# A minibinder against a bacterial aspartyl protease

The target is a bacterial aspartyl protease.

Target sequence: MIYNMGKVTIDIEITNHSDENLFDNNFLIAEKIRKVIVDKVLVDTGATTLCLPKNVIETLGLKVSRKIVVNTATGDYVTNIYQDAKITIKGRSCVVECIELPDNRTPLLGVIPMEMMGLEIDVVKHELKLLPDFSSDTYLLALGLSFKTCENLNNNDL

Starting binder: SDDFVAMSIIALLLLAYLNKGKAVMYEKFLKLYKKYGKNPKNRIAFRVVLKLVAKSSRKQLKKLYKEIDRKVKNTKEYKEVKKVYDQ

The two are predicted to dock like this:
């Protein structure tokens, strides 16, 4: 039984997280928090992070973090990486850097935000599904490791 | 064993983060994910790294890295994962 692993797309709410911080600290009203819904974002496990066209980035008002060189089959180009893009999907969120796409290319959702939010492609339904959350401490203990996440509040103190 | 692959992924990604920062860690993440990420057991290790980097101090992560490194550095699994990491 062969499933067509064709394109999976999703509509994503993206928020300027710097605006959220200003709102949380009473320097911005909620109505001024910059948000967009970007439709038909391609889920692409070959991409690292969120990739957006420039007009979306400008609407969000994201700030440049740095420049990078992207290598393509037709040559190299320089583009910007922006900071503070908050993605919200199915009640989960993460804050990531995003890469500016050349031209009007399809926006991409890459591996890092998917794994941060615990998202997986449902190959039967051709949609994203939530993976169960889990305890890192429990997983590391099962590997025979002694790590604990919250060492400052140790219950073993007497 | 499968546990040694998972531990090697965690160790190498923590090493990248601790020495070179998040950007390099994400670059190495993608390289390893292309080879190991389709296996559900290995995918958990990738999610664990992201949770650890988000929640834990560098001191805690160094401690964890050293513990894992002692267990895996001479294993066949570590050497195989390290080859992909170094590409």

All structures and effects on binding here were computed, not measured, and reflect how a structure prediction model judged the interface.

## The binder's third helix and its neighbors

The first variant, L50I/K71D, sharply reduced predicted binding. The binder's Leu50 had rested against target Ile112, Glu115 and Met116, whereas isoleucine, branching nearer the backbone, reached only Met116. Asp71 lost the lysine's hydrogen bond to the target's Gly144 backbone and only grazed Leu145.

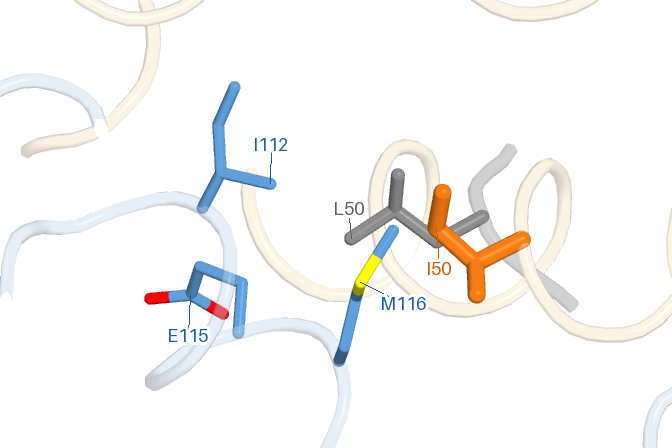
L50I beside target Ile112, Glu115 and Met116, with the old side chain gray, the new one orange and target residues blue. Here and below, any dashes link polar atoms that lie close in one sampled model; the text counts only contacts that most of the models share.

I10M/R43E/V48A/L64M was strongly disfavored by the calculation, which could not place the binder reliably. Arg43 had formed salt bridges with target Glu115 and Glu120, so a glutamate there plausibly met repulsion. Alanine also offered less surface than Val48 had to target Phe134 and Tyr139.

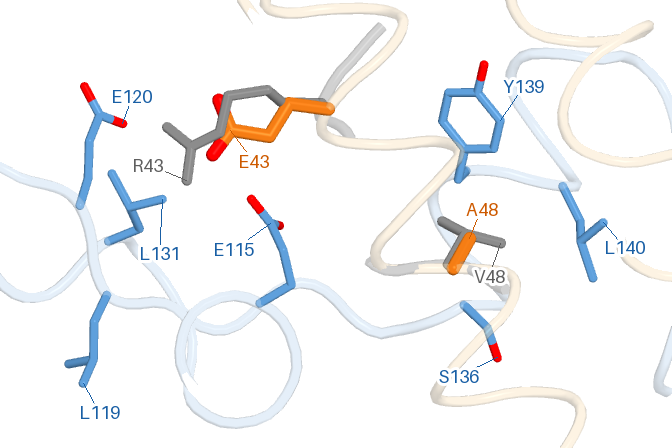
R43E and V48A with target Glu115, Glu120, Tyr139 and Leu140.

With F29M/A45L/K55Q/I68V, the modelled interaction got weaker. The binder's Phe29 had covered target Val111, Ile112 and Glu115, but methionine kept only Ile112, perhaps for want of a broad ring. Leu45 settled against target Tyr139, Val68 retained Leu145, and position 55 stayed clear of the target.

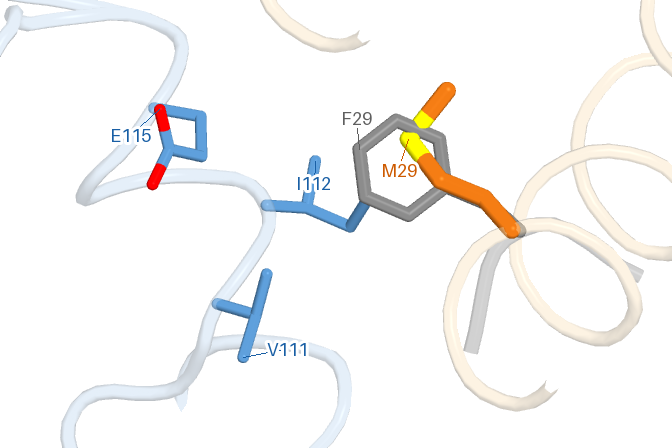
F29M with target Val111, Ile112 and Glu115.

M7D/L52I also lowered predicted binding. Aspartate put a charge where Met7 had met the target's nonpolar Leu143 and Leu145. Leu52 had lain against target Leu140 and Phe147, while isoleucine merely brushed Ser136 and Leu140. Either loss of hydrophobic contact could have mattered.

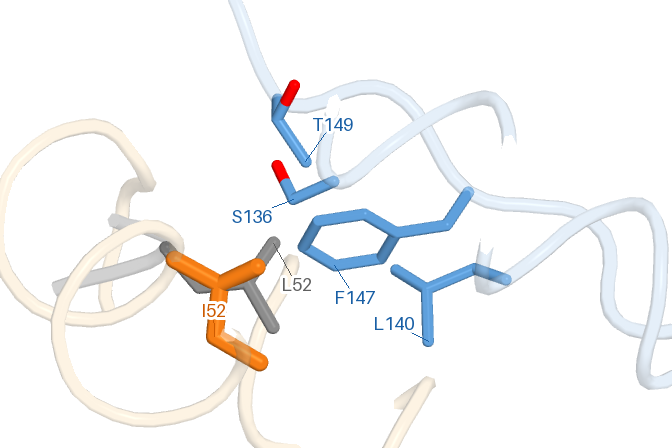
L52I with target Ser136, Leu140 and Phe147.

For L30P/K51R/E67Q/K71R, predicted binding improved, and all four mutations were carried forward in the best design so far. Pro30 kept the contact with target Thr48, and Arg51 kept the salt bridge to Asp133. Gln67 still hydrogen-bonded to the target's Ser146 backbone. Arg71 bonded to the backbone of target Leu143 as well as Gly144, as arginine's branched hydrogen-bond donors allow. The binder's second helix also gained contacts with target Thr49, Arg66 and Glu97. No single mutation could be given the credit.

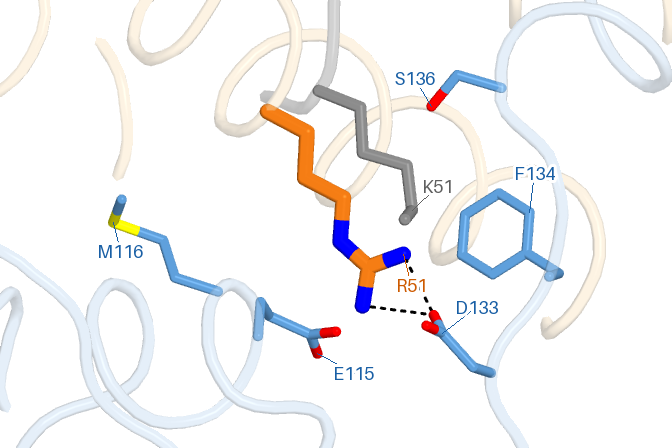
K51R with target Asp133, Phe134 and Ser136.

## Around the target's Glu97, Ile112 and Glu115

I10M/Y26L/E27L/R43W made the modelled interaction much weaker. The binder's Tyr26 had touched target Thr49, Ile81, Glu97 and Ile112 and hydrogen-bonded to the Glu97 backbone; leucine, smaller and without a hydroxyl, scarcely reached Glu97. Leu27 lost the glutamate's hold on target Ile68 and Val69, and Trp43 gave up the salt bridges. Met10's closer contact with target Tyr139 and Leu140 evidently did not compensate.

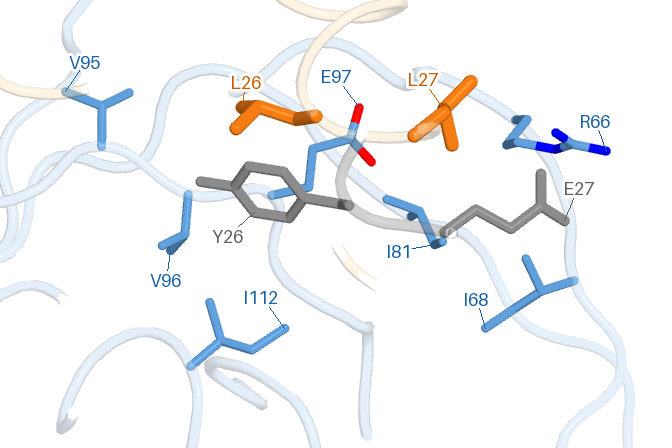
Y26L and E27L with target Ile68, Ile81, Glu97 and Ile112.

The calculation heavily disfavored D3S/I44L/R47Q/L50K and gave no dependable binding arrangement. Glutamine could not reproduce Arg47's salt bridge to target Glu115, and Lys50 brought a charge to a position that had faced the target's hydrophobic Ile112 and Met116. Both were plausible causes, though unconfirmed.

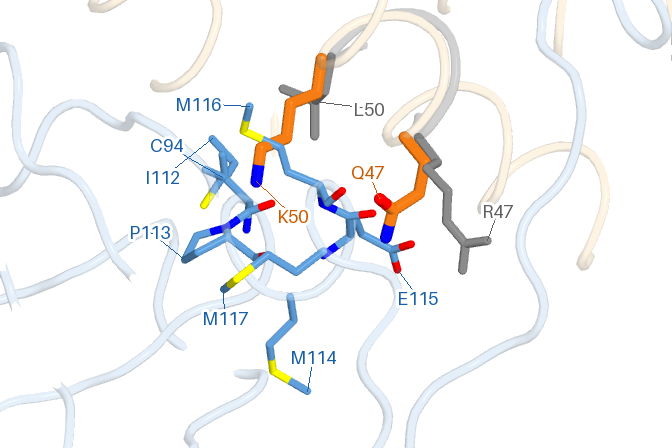
R47Q and L50K, laid onto the earlier design's pose, with target Ile112, Glu115 and Met116.

Predicted binding fell with L50F/R51F. Phe50 still met target Ile112 and Met116, but Phe51 traded the Asp133 salt bridge and Phe134 contact for a contact with Ser136. The binder's Arg47 also lost its salt bridge to target Glu115, suggesting that this region needed charge pairing as well as hydrophobic bulk.

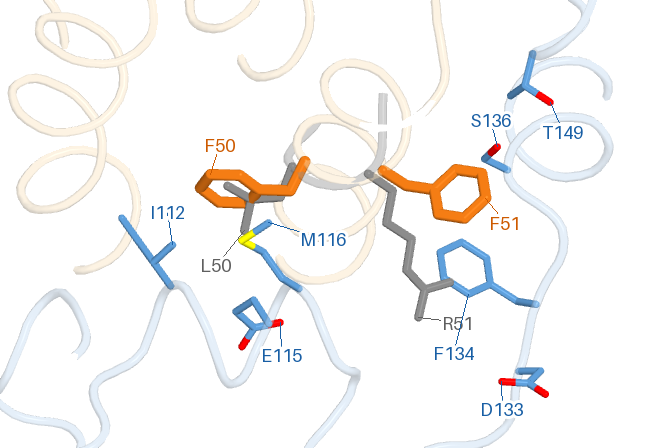
L50F and R51F with target Ile112, Met116, Asp133 and Phe134.

D3S/F29K/Y33E/Q67E brought a large drop in predicted binding. The binder's Phe29 and Tyr33 had shared target Val111, and Tyr33 had hydrogen-bonded to Glu115. Lys29 formed a salt bridge with Glu115, but Glu33 placed a like charge beside it, and the aromatic cover was gone. Ser3 largely let go of target Leu143, while Glu67 added contacts with Leu145 and Ser146.

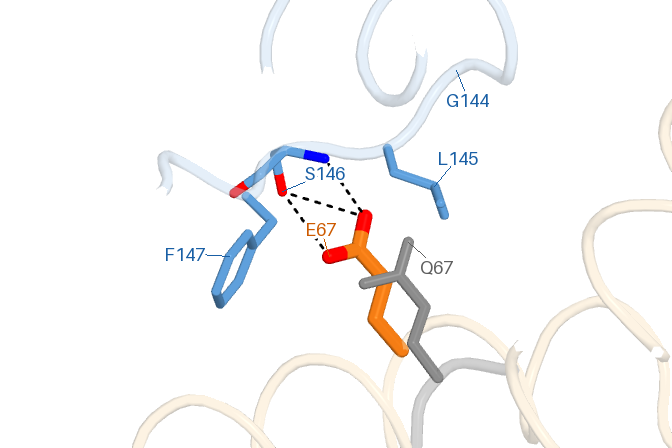
Q67E with target Leu145, Ser146 and Phe147.

E27Q/R43E was disfavored by the calculation. Gln27 had no lasting contact with the target, and Glu43 replaced the salt bridges to target Glu115 and Glu120 with a negative charge near Glu115. As with the earlier changes at position 43, this suggested that the acidic patch preferred a positive partner.

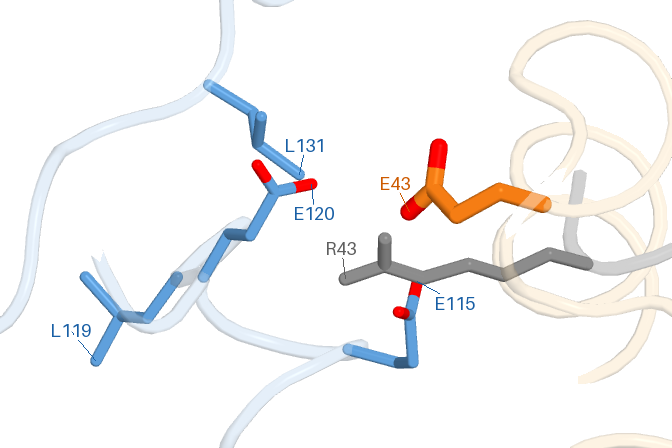
R43E with target Glu115, Leu119 and Glu120.

## The target's Leu145 loop and nearby hydrophobic surfaces

With S8I/I68L, the modelled interaction got stronger, and both mutations joined the best design so far. Binder position 8 had no regular target contact before or after, and Leu68 lay against target Leu145 just as isoleucine had. The contacts did not explain the gain, although leucine generally suits a helix better.

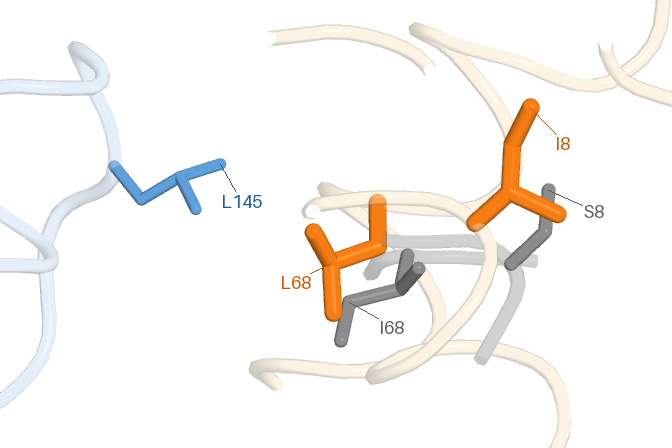
S8I and I68L with target Leu145.

A16I/L50F/A54Q/L64I greatly reduced predicted binding. Phe50 exchanged target Glu115 for Ile112 while keeping Met116, and Gln54 lost the alanine's contact with Asn156. Ile64 held target Phe147 but released Leu145, and position 16 remained away from the target. The binder's Tyr26 also lost its backbone hydrogen bond to target Glu97, so the disturbance apparently spread.

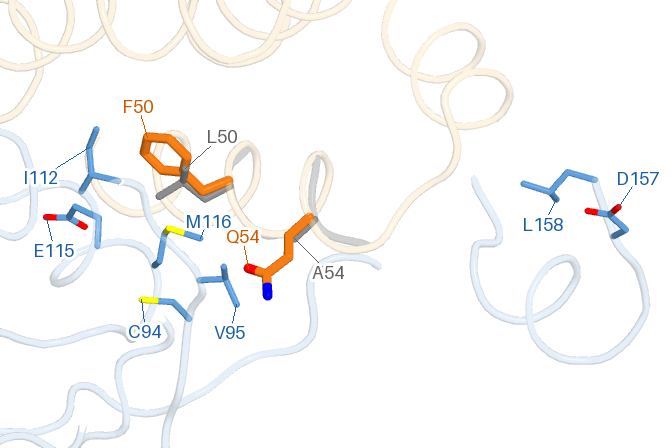
L50F and A54Q with target Cys94, Val95, Ile112 and Met116.

The modelled interaction was far weaker for F29H/A54P. His29 still touched target Val111 and Ile112, though its polar ring probably suited them less well. Pro54 lost target Asn156, and proline may have distorted the third helix, where Arg51 left target Phe134 and Leu52 left Leu140.

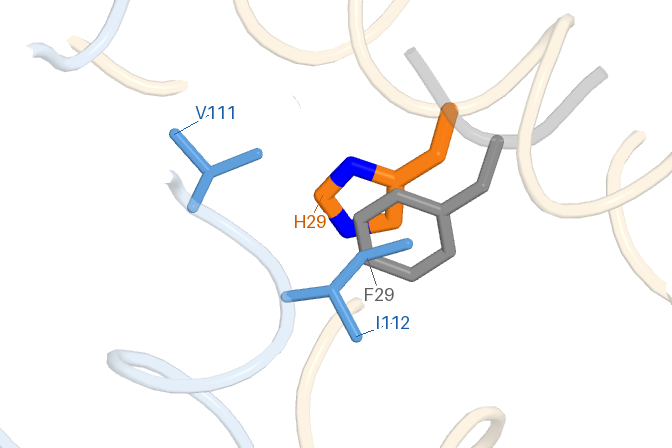
F29H with target Val111 and Ile112.

I10W/L68M was strongly disfavored. The binder's Ile10 had only skimmed target Tyr139 and Leu140, whereas tryptophan pressed against Leu143; Met68 kept Leu145. The binder shifted, and Leu50 and Arg51 lost contact with target Glu115 and Phe134, respectively. The bulky ring may have pushed it out of place.

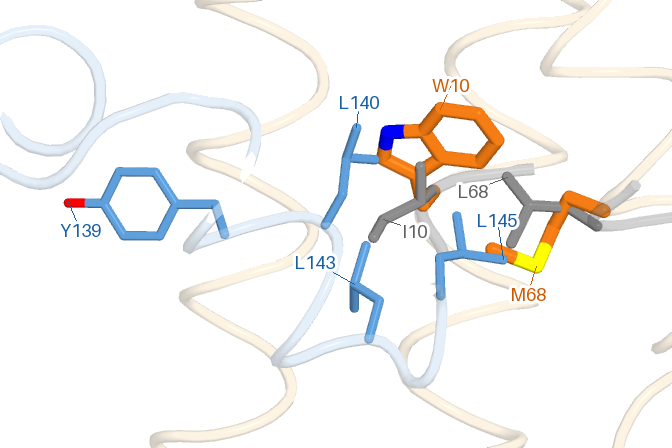
I10W and L68M with target Tyr139, Leu140, Leu143 and Leu145.

Predicted binding was reduced by A6W/Q60V. Trp6 reached target Leu143 and Leu145, where alanine had just grazed Tyr139. Val60 stayed against target Phe147 but, lacking an amide, lost the hydrogen bond to the Lys148 backbone. That loss may have outweighed the added hydrophobic contact.

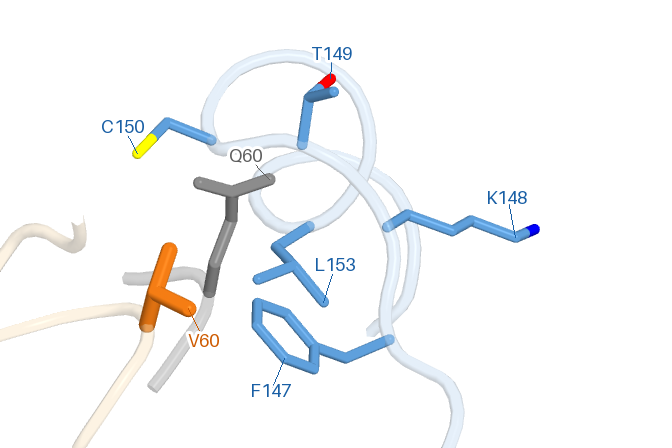
Q60V with target Phe147, Lys148 and Thr149.

Q67E/L68I, which restored two starting residues, made the modelled interaction much weaker. Glu67 kept the hydrogen bond to the target's Ser146 backbone, and both new side chains touched Leu145. The contacts offered little explanation, but the result supported keeping Gln67 and Leu68 together.

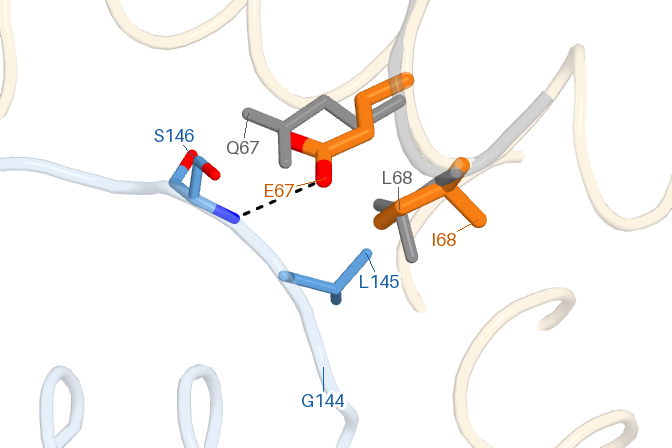
Q67E and L68I with target Gly144, Leu145 and Ser146.

## The target's Arg66, Glu97 and Phe147

For A23E/L52W, predicted binding dropped steeply. Glu23 added a salt bridge to target Arg66, which alanine had simply touched. Trp52 hydrogen-bonded to target Ser136 and kept Leu140 but lost Phe147, while the binder's Gln60 lost its bond to the Lys148 backbone. Like isoleucine, tryptophan seemed unable to span Leu140 and Phe147 as leucine had.

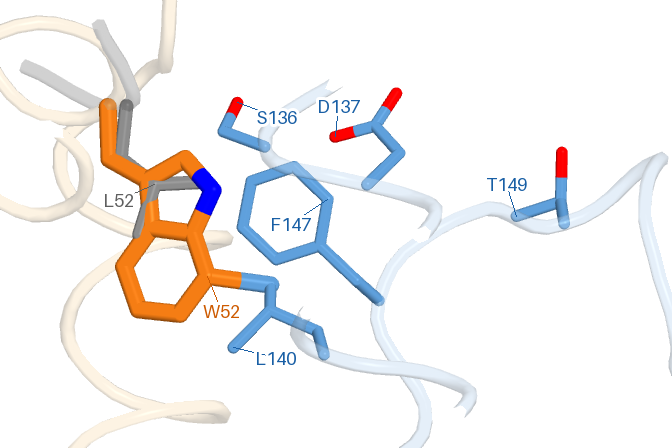
L52W with target Ser136, Leu140 and Phe147.

Y26E/K62E/Q67E/R71K was heavily disfavored by the calculation. Glu26 kept target Ile112 but lost the tyrosine's backbone hydrogen bonds to Glu97 and Leu158, and set a like charge near Glu97. Lys71 touched target Leu145 without arginine's bonds to Leu143 and Gly144. Glu67 still bonded to target Ser146, and position 62 stayed off the interface.

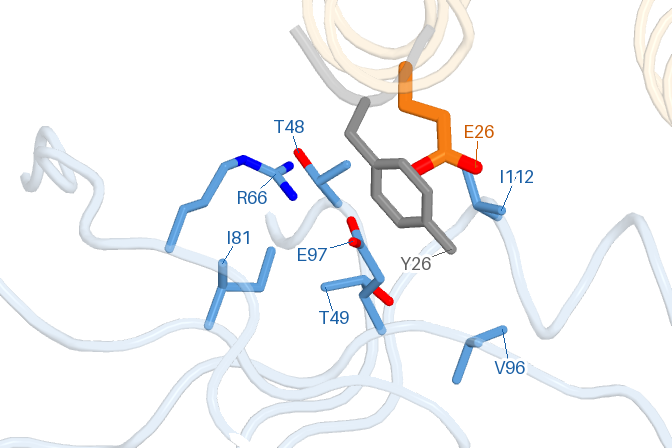
Y26E with target Thr49, Glu97 and Ile112.

## What this target wants from a binder

The best design overall carried S8I/L30P/K51R/E67Q/I68L/K71R. Its predicted binding was far better than the starting design's, and its interface was modelled with confidence.

Final binder: SDDFVAMIIIALLLLAYLNKGKAVMYEKFPKLYKKYGKNPKNRIAFRVVLRLVAKSSRKQLKKLYKQLDRRVKNTKEYKEVKKVYDQ

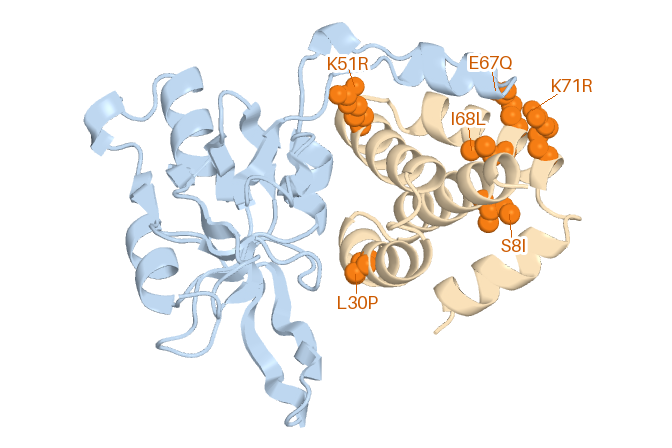
The final complex, with the target pale blue, the binder pale orange and side chains that differ from the start as orange spheres.

Because mutations always came in groups, preferences at single positions remained inferences. The predictions favored aromatic side chains on the binder's second helix: Tyr26 against target Thr49, Glu97, Ile112 and Leu158, and Phe29 and Tyr33 over Val111. They favored positive charge facing the target's acids, with Arg43 at Glu115 and Glu120, Arg47 near Glu115, and Arg51 at Asp133.

Medium-sized aliphatic residues carried the hydrophobic contacts: Ile44 and Val48 on target Phe134 and Tyr139, Leu50 on Met116, Leu52 on Leu140 and Phe147, and Leu64 and Leu68 on Leu145. The calculation also preferred long polar side chains that bonded to the target backbone from Leu143 to Lys148, namely Gln60, Gln67 and Arg71.

The predictions argued against acids at binder positions 26, 33, 43 and 67, larger residues at 10 and 54, and replacing the leucines at 50, 52 and 64, even with isoleucine. An extra salt bridge or large ring did not improve predicted binding when established contacts were lost alongside it.